# Nanobody design against a DUF1636 domain-containing protein

The target is a DUF1636 domain-containing protein from Alphaproteobacteria.

Target sequence: MTTQLTICLTCQKNTGTELYNIMTELGTPDGVKIEGFDCLWSCSSACSVQIKSPGKCGYHLGGFTATEDHAAALIDFAGEYHLSATGEVSFDLWPEAIKGHFMARIPPLK

Starting nanobody, numbered sequentially like the target: DVQLVESGGGLVQPGGSLRLSCAASESISSLFPMAWYRQGPGEQRELVAVIFPNGNTRYADSVKGRFTISRDNAKNMVYLLMSNLRPEDTAVYYCNRIGRSPWGQGTQVTVSS

This is the structural model for those sequences.
Amino acid sequence: MTTQLTICLTCQKNTGTELYNIMTELGTPDGVKIEGFDCLWSCSSACSVQIKSPGKCGYHLGGFTATEDHAAALIDFAGEYHLSATGEVSFDLWPEAIKGHFMARIPPLK
Amino acid sequence: DVQLVESGGGLVQPGGSLRLSCAASESISSLFPMAWYRQGPGEQRELVAVIFPNGNTRYADSVKGRFTISRDNAKNMVYLLMSNLRPEDTAVYYCNRIGRSPWGQGTQVTVSS
């Protein structure tokens, strides 16, 4: 079962592409794959990230910058997501740098 | 529910070496980054080193070239090898998963001439 961590690449000032590059260089756990996708033009300067896997609920997170702190926290969160059978990650397992970046939960495909 | 216990600290002269150990109460999956932090007297806790799932490492500028983070997943251990120690490295050292509460007791490193 593969977890997909998708980063919106087209943010103002290329922040999403920079974050993607940092995360790719740092490396993700086995079973977690990083994917970029083109995003529509947006007035926000911050990166949005989706984490999803077949049959699980997903997360839409936002407000990330191209920093090693955010990259490491996203990698950690994706690991917890990967281990979750339902995709739900209890708040006590959230890295501090992820708290406050939640935007939406994505229902699983039926 | 993973508890992390730091050990290996002590008193050492400038230029000396120490190896710190971080023992986990449960398996630390290769899925997670692991880090060492330190806190000097009256200072905020600062990140010292990180080891990522693929084995890549990152270090604070103040310790690059002197400190090495490593891990042994089979033994649920994370290590920090400190060499060429300086008085400014005096601190309590903590092992953690990217800045999560609660923190362990830490292990004291004192570098004194």

All structures and outcomes here come from a predictive model rather than measurement, and real binding may differ.

## N56T

The first candidate, N56T in the binder's CDR2, ranks better than the starting design. N56 hydrogen-bonds to the backbone of target E25, whereas T56 bonds to the backbone of neighboring L26 and also rests against that residue. Threonine's pairing of a hydroxyl with a methyl group probably suits this partly polar, partly greasy spot. Binder G99 also gains a backbone hydrogen bond with target E96. This candidate becomes the baseline.

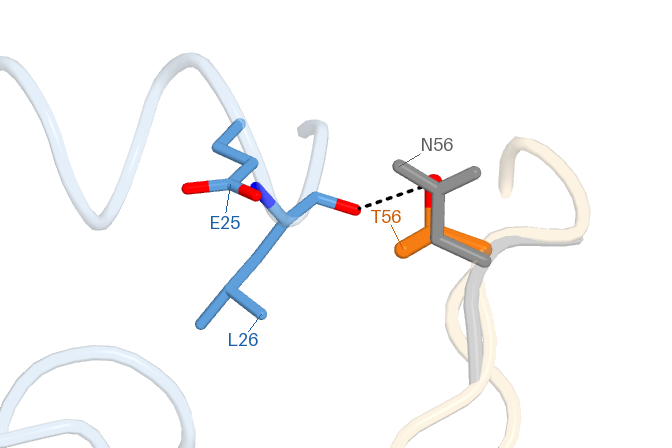
N56T beside target E25 and L26, with the old side chain in gray, the new one in orange and target residues in blue. In every panel, a dashed line is a polar contact in that particular model; the text goes by what most predictions agree on, which may be fewer bonds.

## F32K and R58Y

Together, F32K in CDR1 and R58Y in CDR2 are predicted to diminish binding sharply. In the baseline, F32 lies across target D76, G79, E80 and L83, while R58 forms salt bridges with target E25 and E68. The model cannot place this candidate reliably, so its contacts are unknown. Losing the aromatic ring, the charge pairing or both could be responsible.

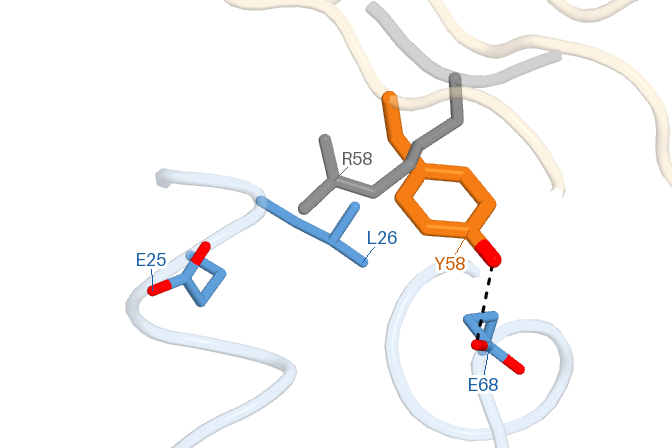
R58Y near target E25, L26 and E68.

## R58N

On its own, R58N ranks far worse. N58 still touches target L26 and hydrogen-bonds to E68, but the salt bridges to E25 and E68 are gone. A short, neutral amide appears to be a poor substitute for a long, positive side chain beside these glutamates. The baseline keeps R58.

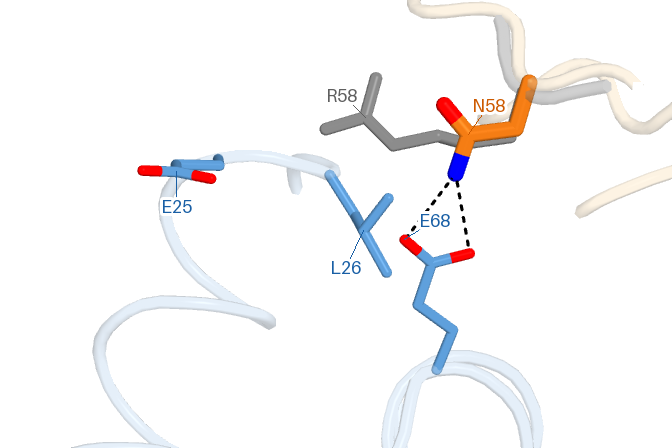
R58N with target E25, L26 and E68.

## F52M and P53Y

The CDR2 swaps F52M and P53Y are predicted to destabilize the complex. M52 keeps the phenylalanine's contacts with target L26 and I75 but loses A72. Y53 gives up the proline's contact with I75 and hydrogen-bonds to the target backbone at G27 and T28.

Elsewhere, binder Y37 and S101 gain hydrogen bonds to target D69 and E96, respectively, while binder L31 leaves L83 and F32 leaves G79 and E80. The added polar contacts apparently do not repay the lost packing, and neither swap is kept.

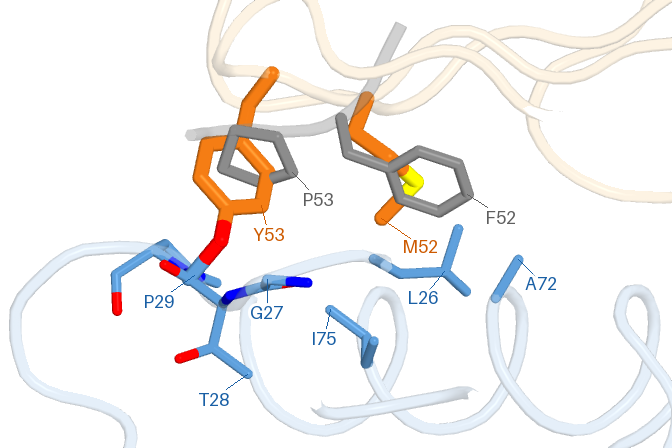
P53Y and F52M among target L26, G27, T28, P29, A72 and I75.

## S30H and F52Y

With S30H in CDR1 and F52Y in CDR2, the nanobody is predicted to bind more tightly. S30 only grazes target P29, and H30 has no consistent partner. Y52 covers the same hydrophobic patch as phenylalanine, made of target L26, A72 and I75. Binder N54 gains contact with target G27, while F32 loses L83 and G99 loses its bond to E96. These contacts do not clearly explain the gain or assign it to either swap. Both enter the baseline.

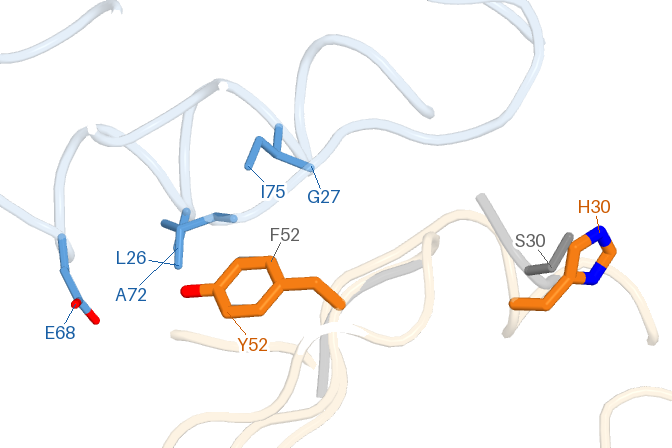
F52Y and S30H, shown with target L26, G27, E68, A72 and I75.

## P33K and T56E

Combining P33K in CDR1 with T56E ranks far worse, and no dependable binding arrangement emerges. In the baseline, P33 sits against target I75 and D76. Lysine may be too long for that space, and glutamate at binder position 56 would bring negative charge near target E25. The two effects cannot be separated.

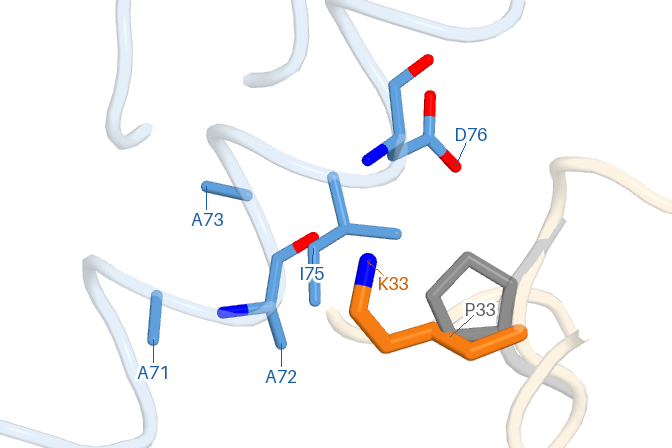
P33K overlaid on the baseline pose, near target A72, I75 and D76.

## L31I and R100H

L31I in CDR1 and R100H in CDR3 are predicted to boost binding. I31 keeps the leucine's contact with target L83 and adds G79. R100 has a salt bridge to target D76 and a hydrogen bond to the L93 backbone; H100 instead hydrogen-bonds to D76 and lies against it, still touching P95. Binder F32 regains L83, and G99 regains its bond with E96. A closer fit may outweigh the lost salt bridge, though neither swap is tested alone. Both are carried forward.

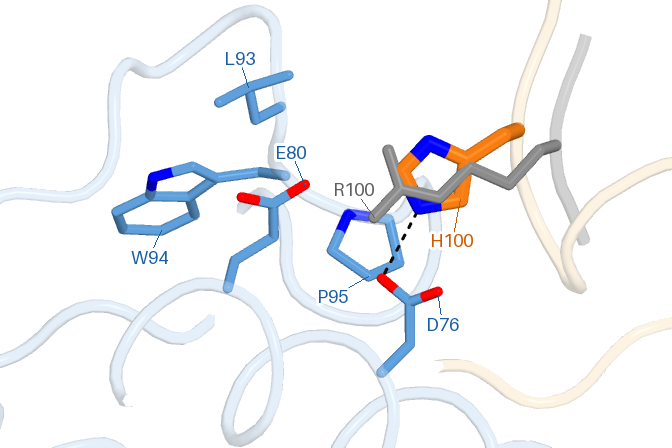
R100H with target D76, E80, L93, W94 and P95.

## P33F

The single swap P33F is predicted to destabilize the complex severely, leaving the model unsure where the nanobody sits. Phenylalanine is nonpolar, but much larger than the proline nestled against target I75 and D76. This site probably needs proline's compactness, its hold on the loop backbone, or both.

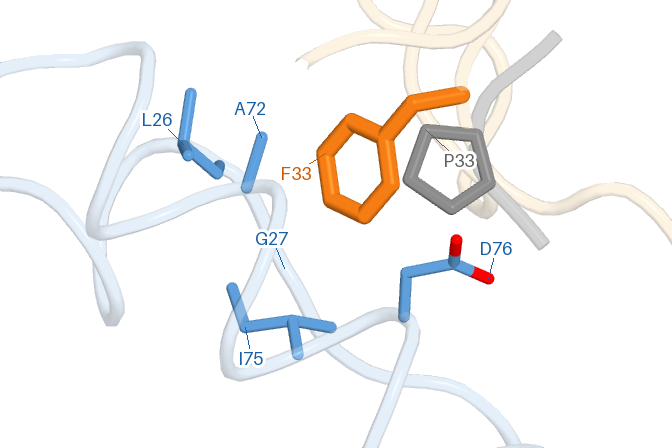
P33F near target L26, G27, A72, I75 and D76.

## Y52V and R58N

This candidate pairs Y52V with R58N and ranks far worse, with no trustworthy placement on the target. Valine is probably too short to span target L26, A72 and I75 as tyrosine does, and asparagine cannot keep the salt bridge to E68. Since R58N is already costly alone, the result says little about valine.

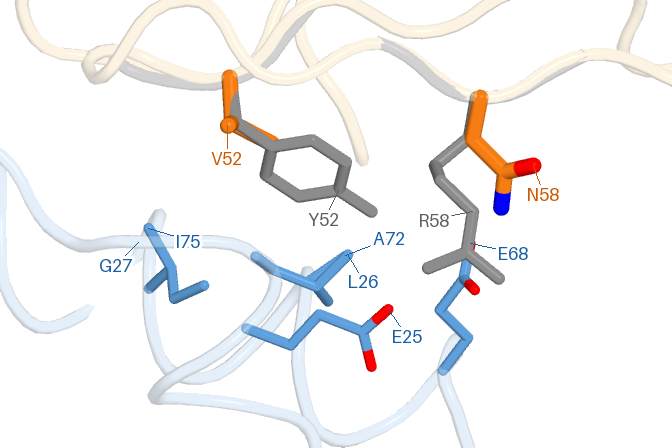
Y52V and R58N overlaid on the baseline pose, with target E25, L26, E68, A72 and I75.

## N54G and H100R

N54G in CDR2 with H100R leaves the ranking essentially unchanged. G54 loses the asparagine's contact with target G27 and just brushes T28. R100 restores the salt bridge to target D76 and the bond to the L93 backbone. Binder T56 adds a bond to the E25 backbone, while G99 loses its bond to E96. Gains and losses may cancel, and the baseline stays as it is.

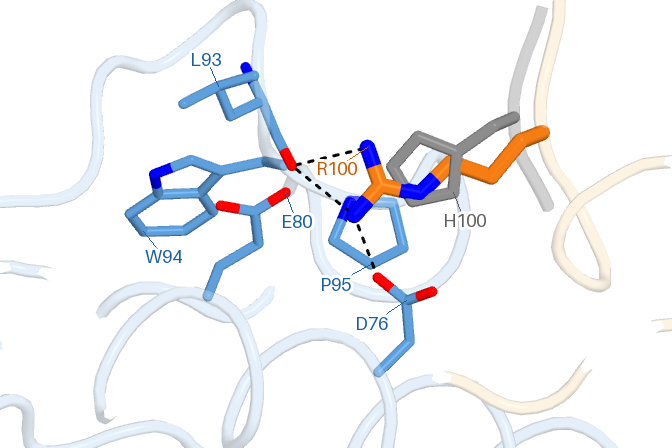
H100R beside target D76, E80, L93, W94 and P95.

## P33R and N54G

When P33R accompanies N54G, the nanobody is predicted to bind much more weakly. R33 forms a salt bridge with target D76 but loses the proline's contact with I75, and G54 makes a backbone hydrogen bond with target L26. The nanobody shifts: its S29 and H30 meet target D30, while I31 leaves G79 and L83 and F32 leaves G79. The salt bridge seems to come at the expense of CDR1 packing.

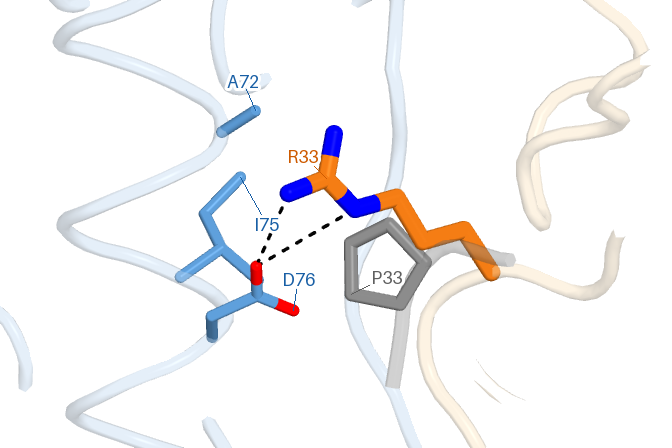
P33R with target A72, I75 and D76.

## P33R and H100R

P33R combined with H100R ranks far below the baseline. R33 pairs with target D76, while R100 pairs with E80, giving up the histidine's contacts with D76 and P95. Binder F32 loses target D76, P53 loses I75 and R58 loses L26. Both arginines find acidic partners, but that apparently cannot offset a looser fit across CDR1 and CDR2.

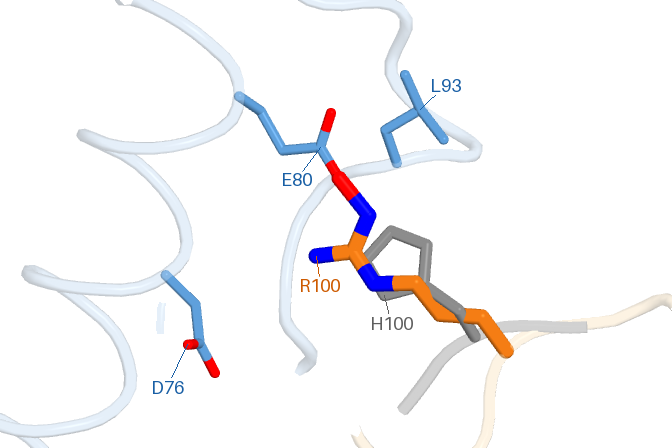
H100R near target D76, E80 and L93, with the baseline binder overlaid on the candidate's pose.

## T56V and H100M

A large drop in binding is predicted for T56V with H100M. V56 still touches target L26 but has no hydroxyl to bond to its backbone. M100 lies along target L93, W94 and P95, abandoning D76. Binder N54 picks up a bond to the L26 backbone and R97 adds packing against E80, yet neither rescues the candidate. Each swap removes a hydrogen-bonding side chain, so either may account for the drop.

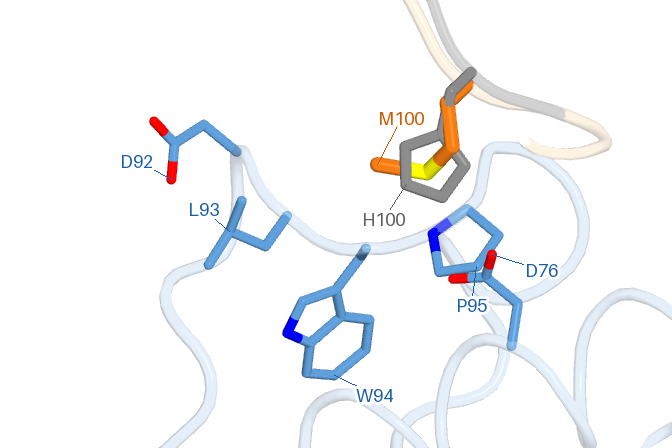
H100M among target D76, D92, L93, W94 and P95.

## T56N and G99N

The candidate carrying T56N and the CDR3 swap G99N ranks worse. N56 bonds to the backbone of target E25 and L26 but loses threonine's packing against L26. N99 keeps the backbone bond to target E96, adds hydrogen bonds to D69 and the A97 backbone, and touches P95 and A97. Extra hydrogen bonds need not help, since polar groups must shed water to form them. The result fits the earlier preference for T56, though the effect of G99N alone is unknown.

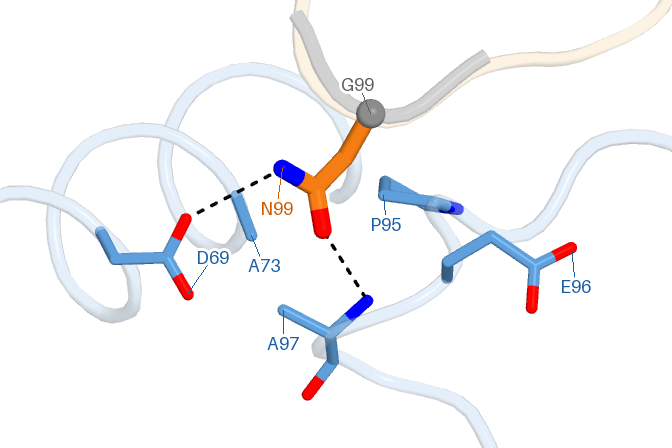
G99N with target D69, A73, P95, E96 and A97.

## P33N and T56F

P33N and T56F together are predicted to diminish binding greatly, and the model settles on no convincing complex. Asparagine replaces the rigid proline beside target I75 with a flexible, polar residue. Phenylalanine adds bulk beside target L26 and removes the hydroxyl that bonds to its backbone. Either could spoil the fit.

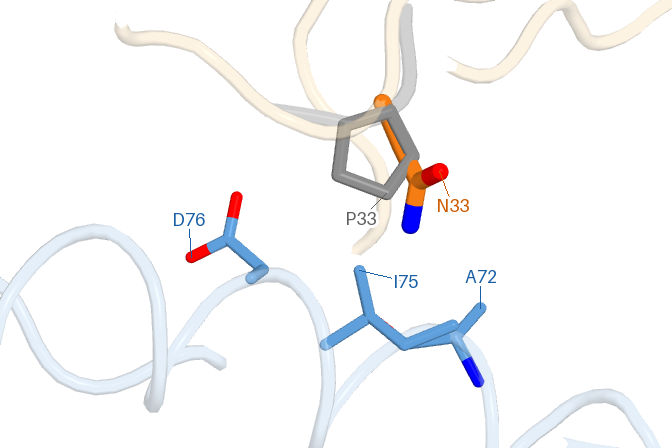
P33N overlaid on the baseline pose, beside target A72, I75 and D76.

## P33R

By itself, P33R ranks far worse. R33 makes salt bridges with target D76 and E80, but contact with I75 is lost and the nanobody moves. Binder I31 comes away from target G79 and L83, and Y52 from L26. This swap alone is therefore enough to cause a large predicted loss, probably because arginine reaches the acids only by displacing the surrounding packing.

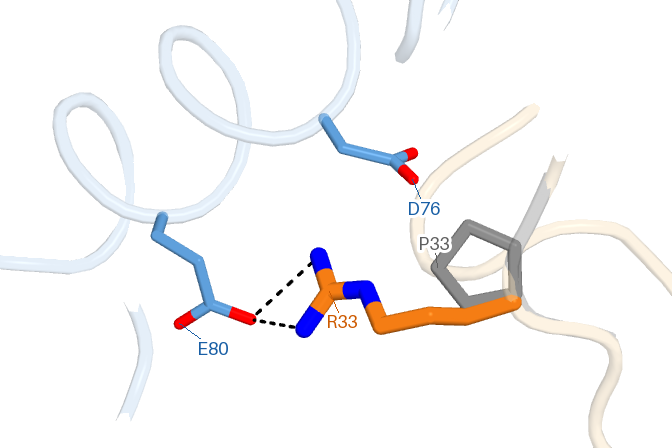
P33R with target D76 and E80, with the baseline binder overlaid on the candidate's pose.

## Y52W and G99H

Y52W with G99H is predicted to bind far more weakly, and its position on the target is uncertain. Tryptophan may be too broad for the space tyrosine fills at target L26, A72 and I75. Histidine adds a ring where glycine bonds backbone to backbone with target E96. Crowding at either site is plausible.

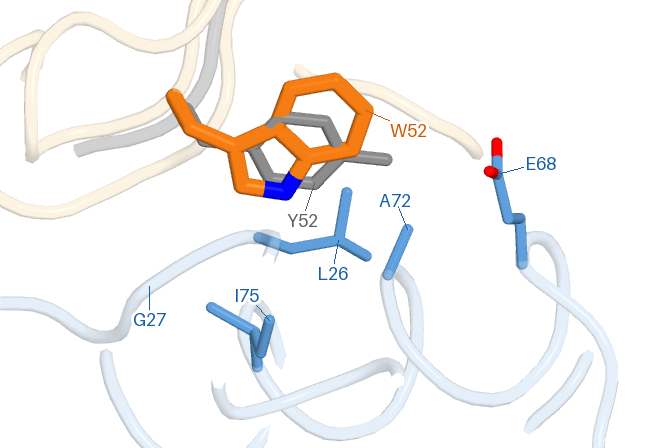
Y52W near target L26, G27, E68, A72 and I75.

## F32L and Y52I

Swapping in F32L and Y52I ranks far worse and yields no reliable model of the complex. Both positions stay hydrophobic but lose their flat rings. The smaller, branched side chains probably cover less of the target, around G79 and L83 for binder position 32 and around L26 and I75 for position 52. Their separate costs are unknown.

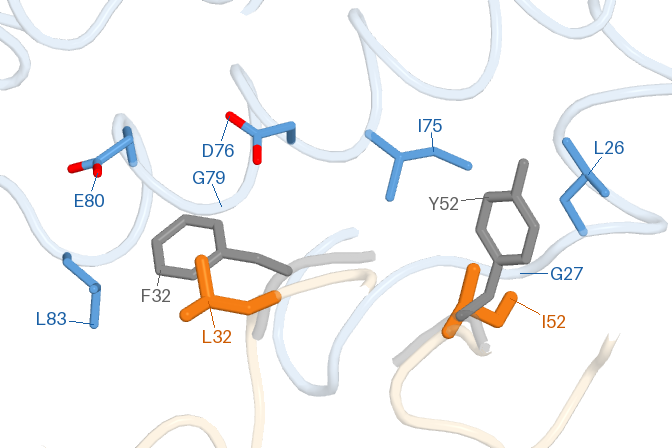
Y52I and F32L overlaid on the baseline pose, with target L26, I75, D76, G79, E80 and L83.

## The resulting design

The best design carries S30H, L31I, F52Y, N56T and R100H. It ranks far better than the starting nanobody, and the model is confident in its interface.

Final sequence: DVQLVESGGGLVQPGGSLRLSCAASESISHIFPMAWYRQGPGEQRELVAVIYPNGTTRYADSVKGRFTISRDNAKNMVYLLMSNLRPEDTAVYYCNRIGHSPWGQGTQVTVSS

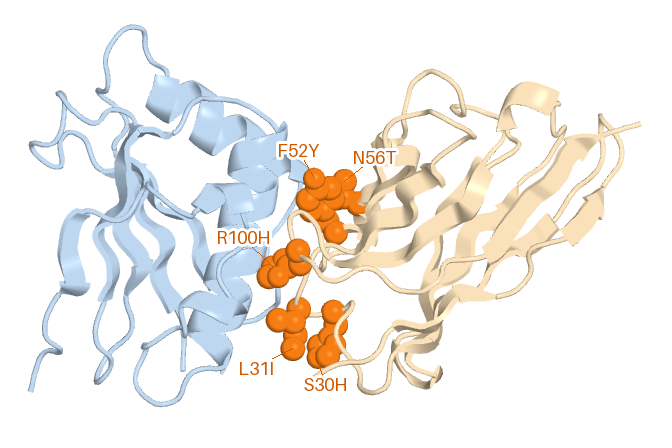
The whole final complex, with the target in pale blue, the binder in pale orange and side chains that differ from the start as orange spheres.

## What the predictions favor

The predictions favor close packing over target L26, A72, I75, G79 and L83, with polar partners for the nearby acids. The clearest preferences, each tested by single swaps, are binder P33 against I75 and D76, R58 for its salt bridge to E68, and T56 for both touching and hydrogen-bonding to L26.

Combined swaps point to a phenylalanine at binder position 32 and a tyrosine or phenylalanine at 52, with I31 and P53 extending the nonpolar surface. In CDR3, position 100 appears to suit histidine or arginine, either of which can engage target D76. G99 bonds to the backbone of target E96. Binder R97 pairs with D76 and E80 and I98 touches A72, but neither is varied.

The predictions argue against replacing P33, neutralizing R58, removing the rings at 32 and 52, or making 56 and 100 both nonpolar. On this acidic surface, added salt bridges and hydrogen bonds tend to fare poorly when they displace existing packing.